Interviewer: How does an antibody grip a surface where exposed aromatic rings sit among charged and polar groups? That is the problem posed by this site on human T cell receptor beta variable 16.

The target sequence is: EEVAQTPKHLVRGEGQKAKLYCAPIKGHSYVFWYQQVLKNEFKFLISFQNENVFDETGMPKERFSAKCLPNSPCSLEIQATKLEDSAVYFCASSQ

The starting antibody Fv, numbered sequentially along each chain, is: VH: QVQLQQSGAELAKPGASVNLSCKASGYNIEIYALHWVKQRPGQGLEWIGYILAILGVISYNQQFKDKATLTADKSSSTAYMQLSRLTYEDSSVYYCARVTTVRGSNVGFMGVWGTGTTVTVSS VL: DVLMTQIPLSLPVSLGDQASISCRSSQNLLHSFGNNYLEWYLQKPGQSPKLLIYKGSNRASGVPDRFSGSGSGTDFTLKISRVEAEDLGVYYCFQALHEPYTFGSGTKLEIK

Modelled complex:
Amino acid sequence: EEVAQTPKHLVRGEGQKAKLYCAPIKGHSYVFWYQQVLKNEFKFLISFQNENVFDETGMPKERFSAKCLPNSPCSLEIQATKLEDSAVYFCASSQ
Amino acid sequence: QVQLQQSGAELAKPGASVNLSCKASGYNIEIYALHWVKQRPGQGLEWIGYILAILGVISYNQQFKDKATLTADKSSSTAYMQLSRLTYEDSSVYYCARVTTVRGSNVGFMGVWGTGTTVTVSS
Amino acid sequence: DVLMTQIPLSLPVSLGDQASISCRSSQNLLHSFGNNYLEWYLQKPGQSPKLLIYKGSNRASGVPDRFSGSGSGTDFTLKISRVEAEDLGVYYCFQALHEPYTFGSGTKLEIK
């Protein structure tokens, strides 16, 4: 099975809203969001099967939200970013 | 319930190879980093490396780069560590450990540990 | 490699005593985003290690509040306010910032 990754998104925790998009490969039903604070540190945030949340155990309790809609890119949104949110974010998709 | 079940004890001769398994239940093995840790008898713990299979990321402690090979098989929900060219210093208990995160936090740590596999290298 | 020095190596106690274990890192473990990448693990006899403290001071789920972690940067301390029999075993600090990740040498908590 093929796994695809989106371009990485740099977020700086400066109080602003960040909204990031992920366009999974057509035909992939799973989408995964990751936070990368260090080059070799990948923290799982949330996964979807189609538009439904599959596993959200890595999502911060506040300010973070994510959604996937039919025929639309998935999104991850961080309200009022803080220094601790500063990281590179990206998604991966798989069948 | 997330669990990691490791294969049974291994007896091997110097120069041989062994393949240790770590079977996951209760989660998708490929989406969380899985670490491997060595503990020699009566000694401390030593980090070997990790694999994050969905991203194709494997990282090794340089001391183990030519000793250990990490893989994962999604279909059997099992991760493997092959130890090659065994020496007496490879006699140890080997653990696999999955990164766990706290919901609402971007914090990961080795929160679920396997049962350990004892490898004994002797003539 | 980051050297993690634990003191003491052996800590004999009576039940009910306070215990204190020191861990010093040869490199700074405080990331510029404010987190200390320092963890504490307990390995009871015959068992796998178990996480007690993450990011220097946060107790893992199910860990009693008699365990507390403190410190920042290079100097960290694990305290047990009243030692119970179930607390006996070997305690390890672990740094998760600089690859290769490294454990301290361990502190054996044992009855006098």

Designer: It has to cover the rings without stranding polar groups away from water. At the start, heavy-chain loops lie over target Phe32, Tyr34, Phe42, Phe44 and Phe90, while light-chain loops meet the target loop from Val37 to Glu41. All structures and outcomes here are computed, not measured.

Interviewer: With that design as the reference, what happens with heavy-chain Ile31 to Leu, Tyr50 to Arg and Asn106 to Asp, plus light-chain Glu99 to Leu?

Designer: The variant ranks lower. In the reference, heavy-chain Ile31 rests on target Phe32 and Phe44, while heavy-chain Tyr50 and light-chain Glu99 hydrogen-bond to target Asn40. Leucine cannot make glutamate's bond, a possible cost, but the new complex is too uncertain to inspect.

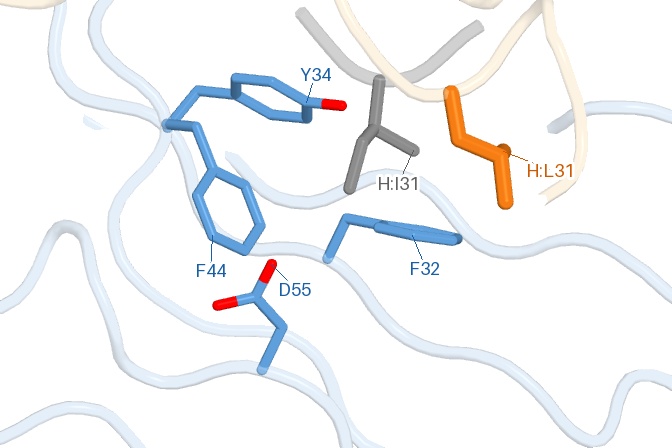
Heavy-chain Ile31 to Leu, with the old side chain gray, the new one orange and target Phe32, Tyr34, Phe44 and Asp55 blue. Dashes in these pictures mark polar contacts in a single prediction; a bond that most other predictions lack is treated as absent in the text.

Interviewer: What about heavy-chain Gly104 to Arg alone?

Designer: Predicted affinity is essentially unchanged. Glycine only grazes the target, whereas arginine lies against target Lys61 and forms a backbone hydrogen bond with Thr57. However, heavy-chain Tyr32 loses its own bond to that threonine, so gains and losses may cancel. The reference stays.

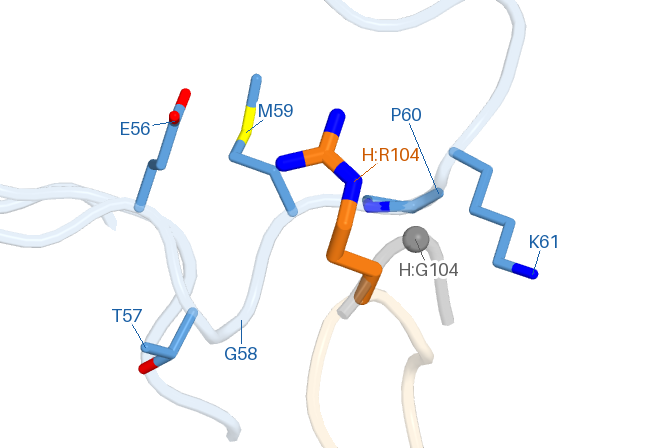
Heavy-chain Gly104 to Arg beside target Thr57, Met59, Pro60 and Lys61.

Interviewer: And heavy-chain Leu52 to Phe and Leu55 to Glu, with light-chain Phe33 to Leu and Glu99 to Tyr?

Designer: This is predicted to weaken binding, and no reliable arrangement emerges. Both heavy-chain leucines normally touch target Phe42, and Leu55 also reaches Tyr34 and Phe90. Putting a negative charge among those rings is probably costly, though the edits cannot be separated.

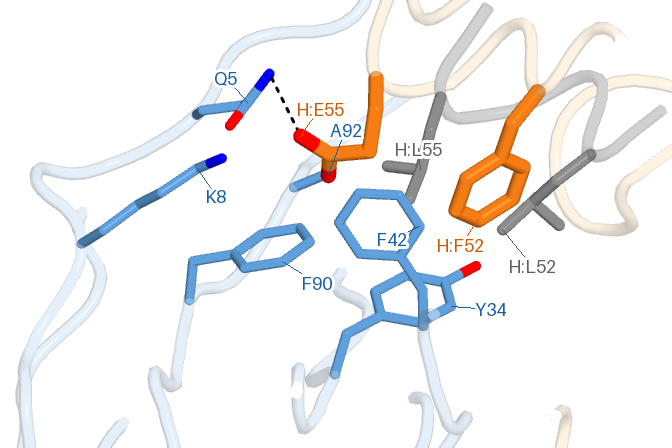
Heavy-chain Leu55 to Glu and Leu52 to Phe near target Tyr34, Phe42 and Phe90.

Interviewer: How does heavy-chain Gly108 to Phe fare?

Designer: It ranks about level with the reference, which stays. Glycine has no lasting contact, and the new ring leans on target Glu41. There is room for bulk, but a nonpolar ring seems to gain little beside a charged side chain.

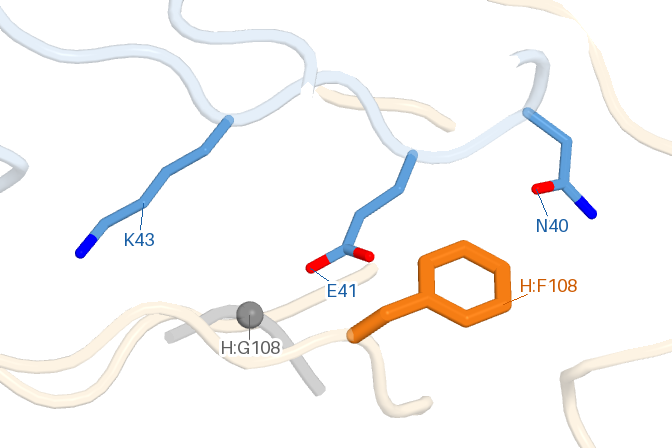
Heavy-chain Gly108 to Phe beside target Asn40, Glu41 and Lys43.

Interviewer: Take heavy-chain Leu55 to Val, with light-chain Ser32 to Phe and Phe33 to Trp.

Designer: The predicted effect is negative. Valine may be too short to fill heavy-chain Leu55's place, and the larger rings may crowd the area where light-chain Phe33 meets target Val37, Leu83 and Ser86. Without a dependable structure, both ideas remain conjecture.

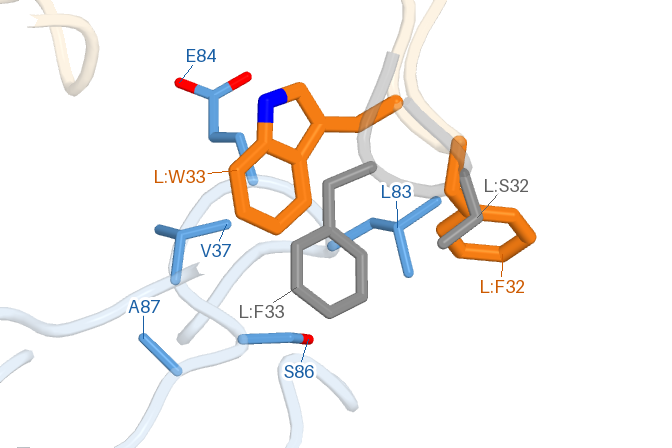
Light-chain Phe33 to Trp and Ser32 to Phe near target Val37, Leu83 and Ser86.

Interviewer: What does light-chain His31 to Tyr do?

Designer: It is predicted to improve binding and becomes the reference. Both rings sit against target Leu38, and the larger, less polar tyrosine may cover it better. The contacts alone do not explain the gain, since light-chain Phe33 and Tyr37 actually lose packing against target Val37 and Glu41, respectively.

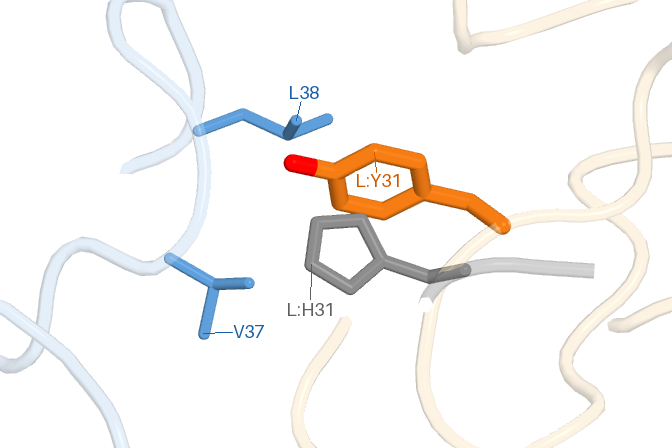
Light-chain His31 to Tyr beside target Val37 and Leu38.

Interviewer: From there, consider heavy-chain Asn106 to Thr and Val107 to Asp, with light-chain Tyr31 to Asp and Phe33 to Leu.

Designer: Predicted affinity decreases sharply, and the antibody's placement becomes uncertain. Aspartate replaces the ring covering target Leu38 with a small charged group, a likely mismatch. Heavy-chain Asn106's hydrogen bond to the backbone of target Glu84 is also at risk.

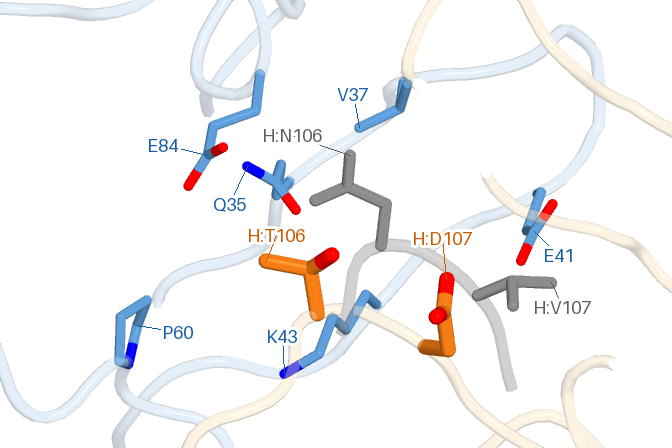
Heavy-chain Asn106 to Thr and Val107 to Asp near target Gln35, Glu41, Lys43 and Glu84.

Interviewer: What about heavy-chain Ala33 to Gln, Ser105 to Thr and Gly108 to Gln?

Designer: This variant ranks higher, and all three edits carry forward. Where alanine and glycine offered little, both glutamines hydrogen-bond to the backbone of target Phe42, and Gln108 also rests on target Glu41. Threonine keeps serine's backbone bond to target Lys43. Long, neutral polar side chains plausibly suit this exposed backbone, though the credit is shared.

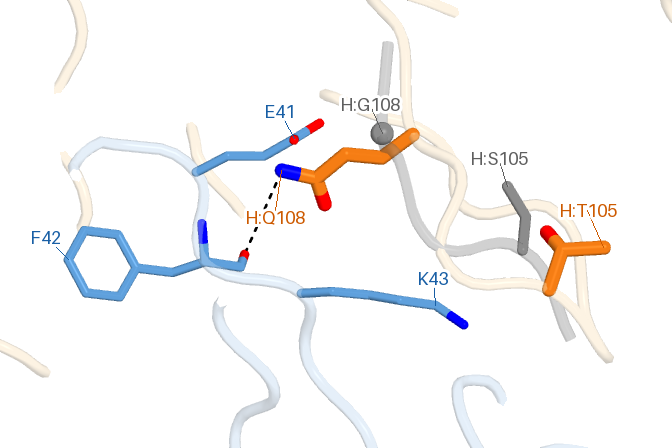
Heavy-chain Gly108 to Gln and Ser105 to Thr beside target Glu41, Phe42 and Lys43.

Interviewer: Suppose heavy-chain Leu55 to Met, Thr101 to Gln and Gln108 to Tyr come with light-chain Phe33 to Tyr.

Designer: They are predicted to impair binding severely. Yet methionine keeps leucine's partners, heavy-chain Gln101 adds a hydrogen bond to target Phe44's backbone, and light-chain Tyr33 bonds to the backbone of target Leu83 and Glu84. Heavy-chain Gln33 loses its bond to target Phe42, but that hardly explains so large a drop. Extra contacts need not mean a better fit.

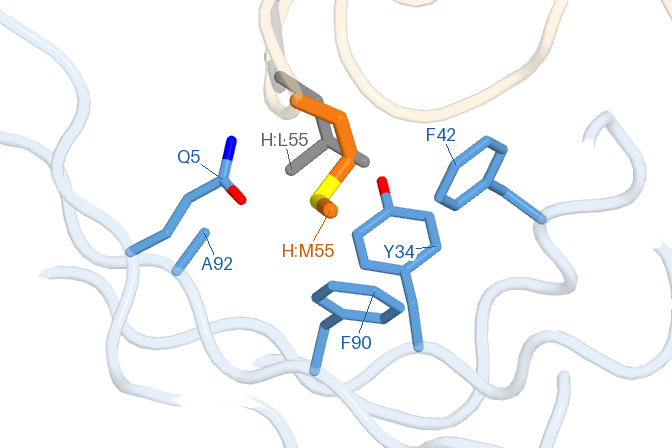
Heavy-chain Leu55 to Met among target Gln5, Tyr34, Phe42 and Phe90.

Interviewer: And heavy-chain Asn28 to Thr, with light-chain Phe33 to Leu and Glu99 to Ser?

Designer: The variant ranks lower. Threonine merely brushes target Phe54, and leucine keeps target Leu83 and Glu84 while letting go of Ser86. The shorter serine loses glutamate's hydrogen bond and packing with target Asn40, which is a plausible cause.

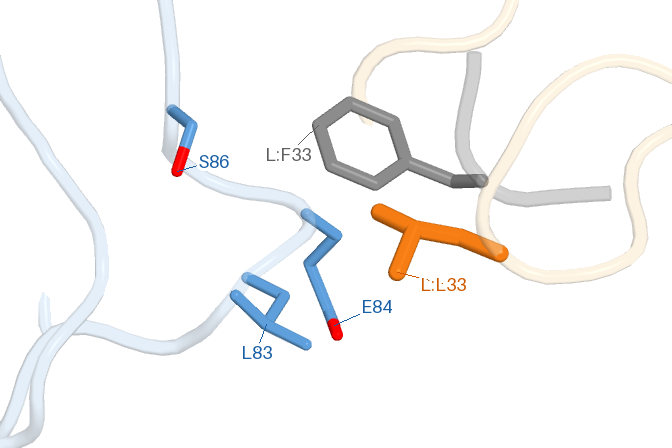
Light-chain Phe33 to Leu beside target Leu83, Glu84 and Ser86.

Interviewer: How about heavy-chain Tyr50 to Asp, Leu55 to Arg and Arg103 to Thr, with light-chain Ser32 to Asn?

Designer: Predicted affinity decreases. Heavy-chain Arg55 keeps only target Phe90 of leucine's partners and brings a positive charge close to target Lys8. Heavy-chain Thr103 gives up arginine's hold on target Met59 and Lys61. Both changes probably hurt, although heavy-chain Asp50 still hydrogen-bonds to target Asn40.

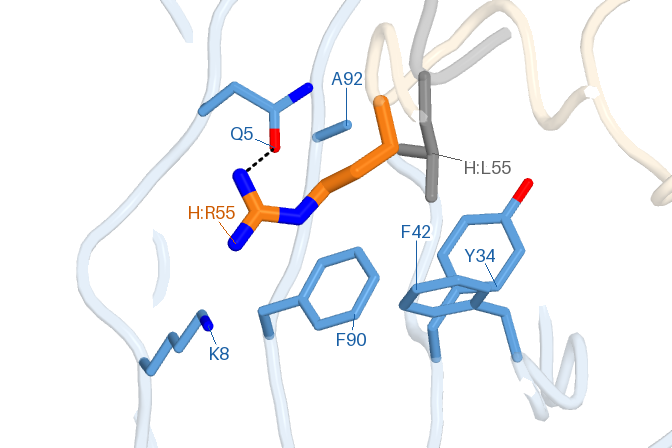
Heavy-chain Leu55 to Arg near target Lys8, Tyr34, Phe42 and Phe90.

Interviewer: What follows from heavy-chain Leu52 to Lys, Leu55 to Met and Gly104 to Pro, plus light-chain Leu97 to Pro?

Designer: The predicted effect is strongly negative, with no trustworthy complex to examine. Lysine puts a charge where leucine covered target Phe42. The prolines could distort their loops, including the light-chain loop whose Leu97 touches target Leu38.

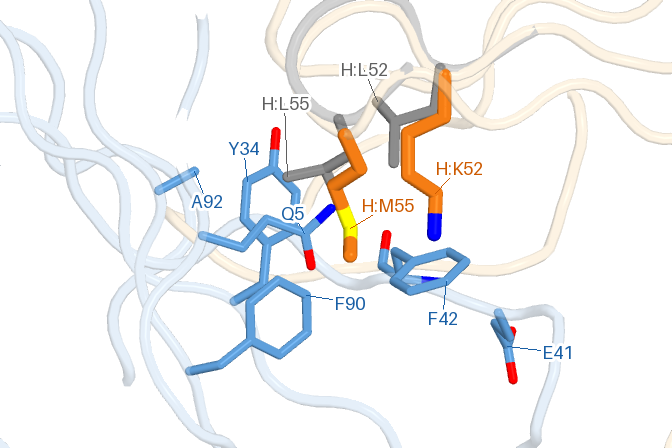
Heavy-chain Leu55 to Met and Leu52 to Lys, laid onto the reference pose near target Tyr34, Phe42 and Phe90.

Interviewer: Consider heavy-chain Tyr32 to Arg, Leu52 to Trp and Arg103 to Met, with light-chain Glu99 to Ala.

Designer: That ranks far lower, and the binding geometry is unresolved. The edits remove side chains that hydrogen-bond to target Thr57, Met59 and Asn40, and tryptophan may be too bulky beside target Phe42. Any of these could contribute.

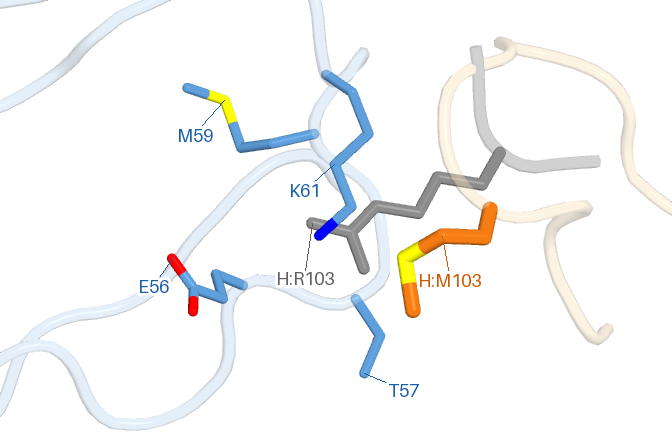
Heavy-chain Arg103 to Met near target Thr57, Met59 and Lys61.

Interviewer: And heavy-chain Glu30 to His, Gln33 to Asn, Leu55 to His and Arg103 to Tyr?

Designer: Together they are predicted to weaken binding greatly, and the model cannot place the antibody reliably. Removing Glu30 should ease repulsion from target Glu1. That benefit may be outweighed by a polar histidine among the target's rings, or by losing the arginine that reaches target Met59's backbone.

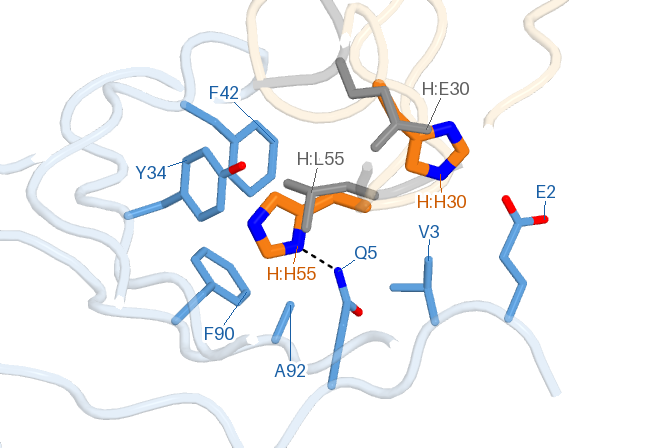
Heavy-chain Leu55 to His and Glu30 to His near target Val3, Gln5, Tyr34 and Phe42.

Interviewer: What about heavy-chain Gln33 to Pro, Thr101 to Val and Val107 to Asp, with light-chain Phe33 to Leu?

Designer: Predicted affinity increases, making this the reference. Valine keeps threonine's contact with target Lys43 and adds Thr57, while heavy-chain Val102 and Asn106 gain hydrogen bonds to target Lys43 and Gln35. Proline forfeits glutamine's bond to target Phe42, and aspartate only skims target Lys43, so the gain may come from the loop settling differently. Heavy-chain Asp107 and light-chain Leu33 both appeared in lower-ranking variants, so a combination's result is no verdict on each edit.

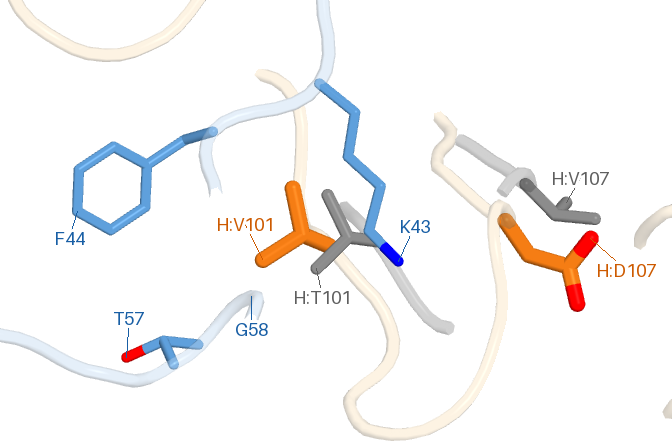
Heavy-chain Thr101 to Val and Val107 to Asp near target Lys43, Phe44 and Thr57.

Interviewer: Then heavy-chain Glu30 to Phe, Pro33 to Gln and Val57 to Lys, with light-chain Leu97 to Phe?

Designer: These are predicted to strengthen binding, and all enter the reference. Glutamine restores the hydrogen bond to target Phe42's backbone. Lysine keeps valine's packing on that residue and also reaches target Asn40 with a hydrogen bond. Light-chain Phe97 takes over the contact with target Leu38, while heavy-chain Phe30 has no steady partner. The added bonds may outweigh light-chain Tyr37's lost hold on target Glu41.

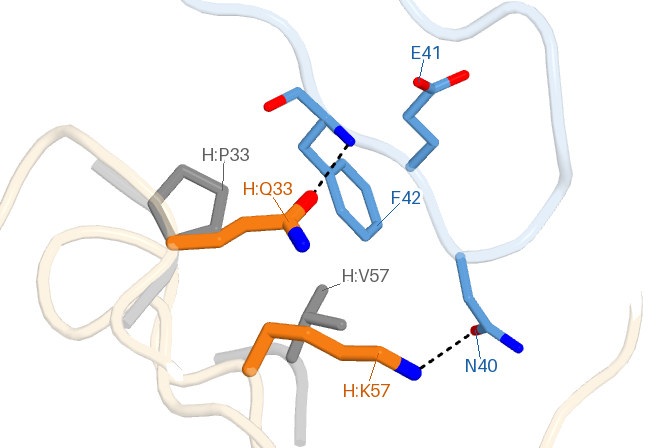
Heavy-chain Val57 to Lys and Pro33 to Gln beside target Asn40, Glu41 and Phe42.

Interviewer: What about heavy-chain Gln33 to Gly, Asp107 to Gly and Gln108 to Met, with light-chain Tyr37 to Arg?

Designer: The variant ranks lower. Arginine forms a salt bridge with target Glu41 but gives up tyrosine's contact with target Leu38. Heavy-chain Gly33 cannot keep glutamine's bond to target Phe42, and heavy-chain Tyr50 and Lys57 lose theirs to target Asn40. The salt bridge apparently does not repay these losses.

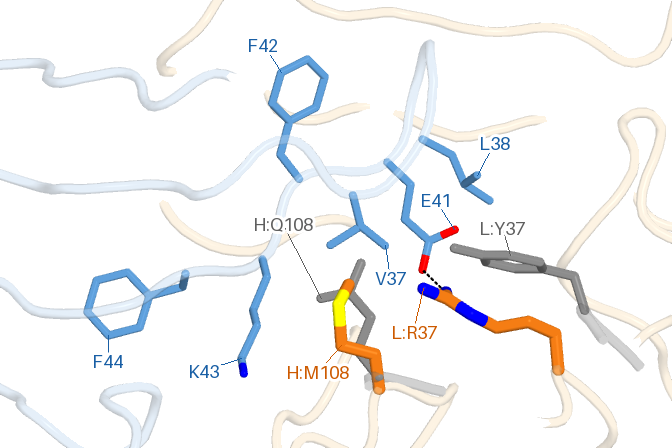
Heavy-chain Gln108 to Met and light-chain Tyr37 to Arg near target Leu38, Glu41 and Lys43.

Interviewer: Which design comes out best overall?

Designer: The reference that gained heavy-chain Lys57 and light-chain Phe97. It ranks far higher than the start, with a confidently predicted interface. It also carries heavy-chain Phe30, Gln33, Val101, Thr105, Asp107 and Gln108, and light-chain Tyr31 and Leu33.

Its sequence is: VH: QVQLQQSGAELAKPGASVNLSCKASGYNIFIYQLHWVKQRPGQGLEWIGYILAILGKISYNQQFKDKATLTADKSSSTAYMQLSRLTYEDSSVYYCARVTVVRGTNDQFMGVWGTGTTVTVSS VL: DVLMTQIPLSLPVSLGDQASISCRSSQNLLYSLGNNYLEWYLQKPGQSPKLLIYKGSNRASGVPDRFSGSGSGTDFTLKISRVEAEDLGVYYCFQAFHEPYTFGSGTKLEIK

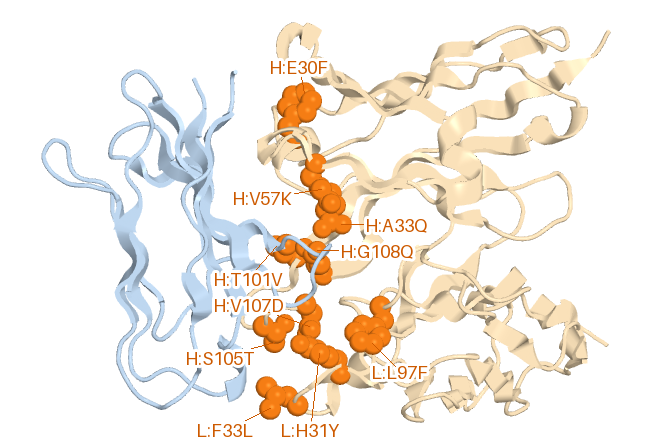
The final complex, with the target pale blue, the antibody pale orange and side chains that differ from the start as orange spheres.

Interviewer: So what does this target want from a binder?

Designer: The predictions favor aliphatic side chains over its aromatic patch, supplied by heavy-chain Ile31, Leu52, Ile54 and Leu55, with heavy-chain Tyr32 on target Phe44. Around target Leu38 they favor rings, at light-chain Tyr31, Tyr37 and Phe97. The polar rim suits hydrogen-bonding partners: heavy-chain Gln33 for target Phe42's backbone, heavy-chain Tyr50 and Lys57 and light-chain Glu99 for target Asn40, heavy-chain Asn106 for target Gln35, and heavy-chain Arg103 for target Met59's backbone.

They disfavor putting charge on the hydrophobic patches or giving up the bonds to target Asn40, and bulk added at the rim brings no automatic gain. Every variant replacing heavy-chain Leu52, Leu55 or Arg103, or light-chain Glu99, ranks lower. Those edits always come with others, but the predictions favor leaving these residues in place.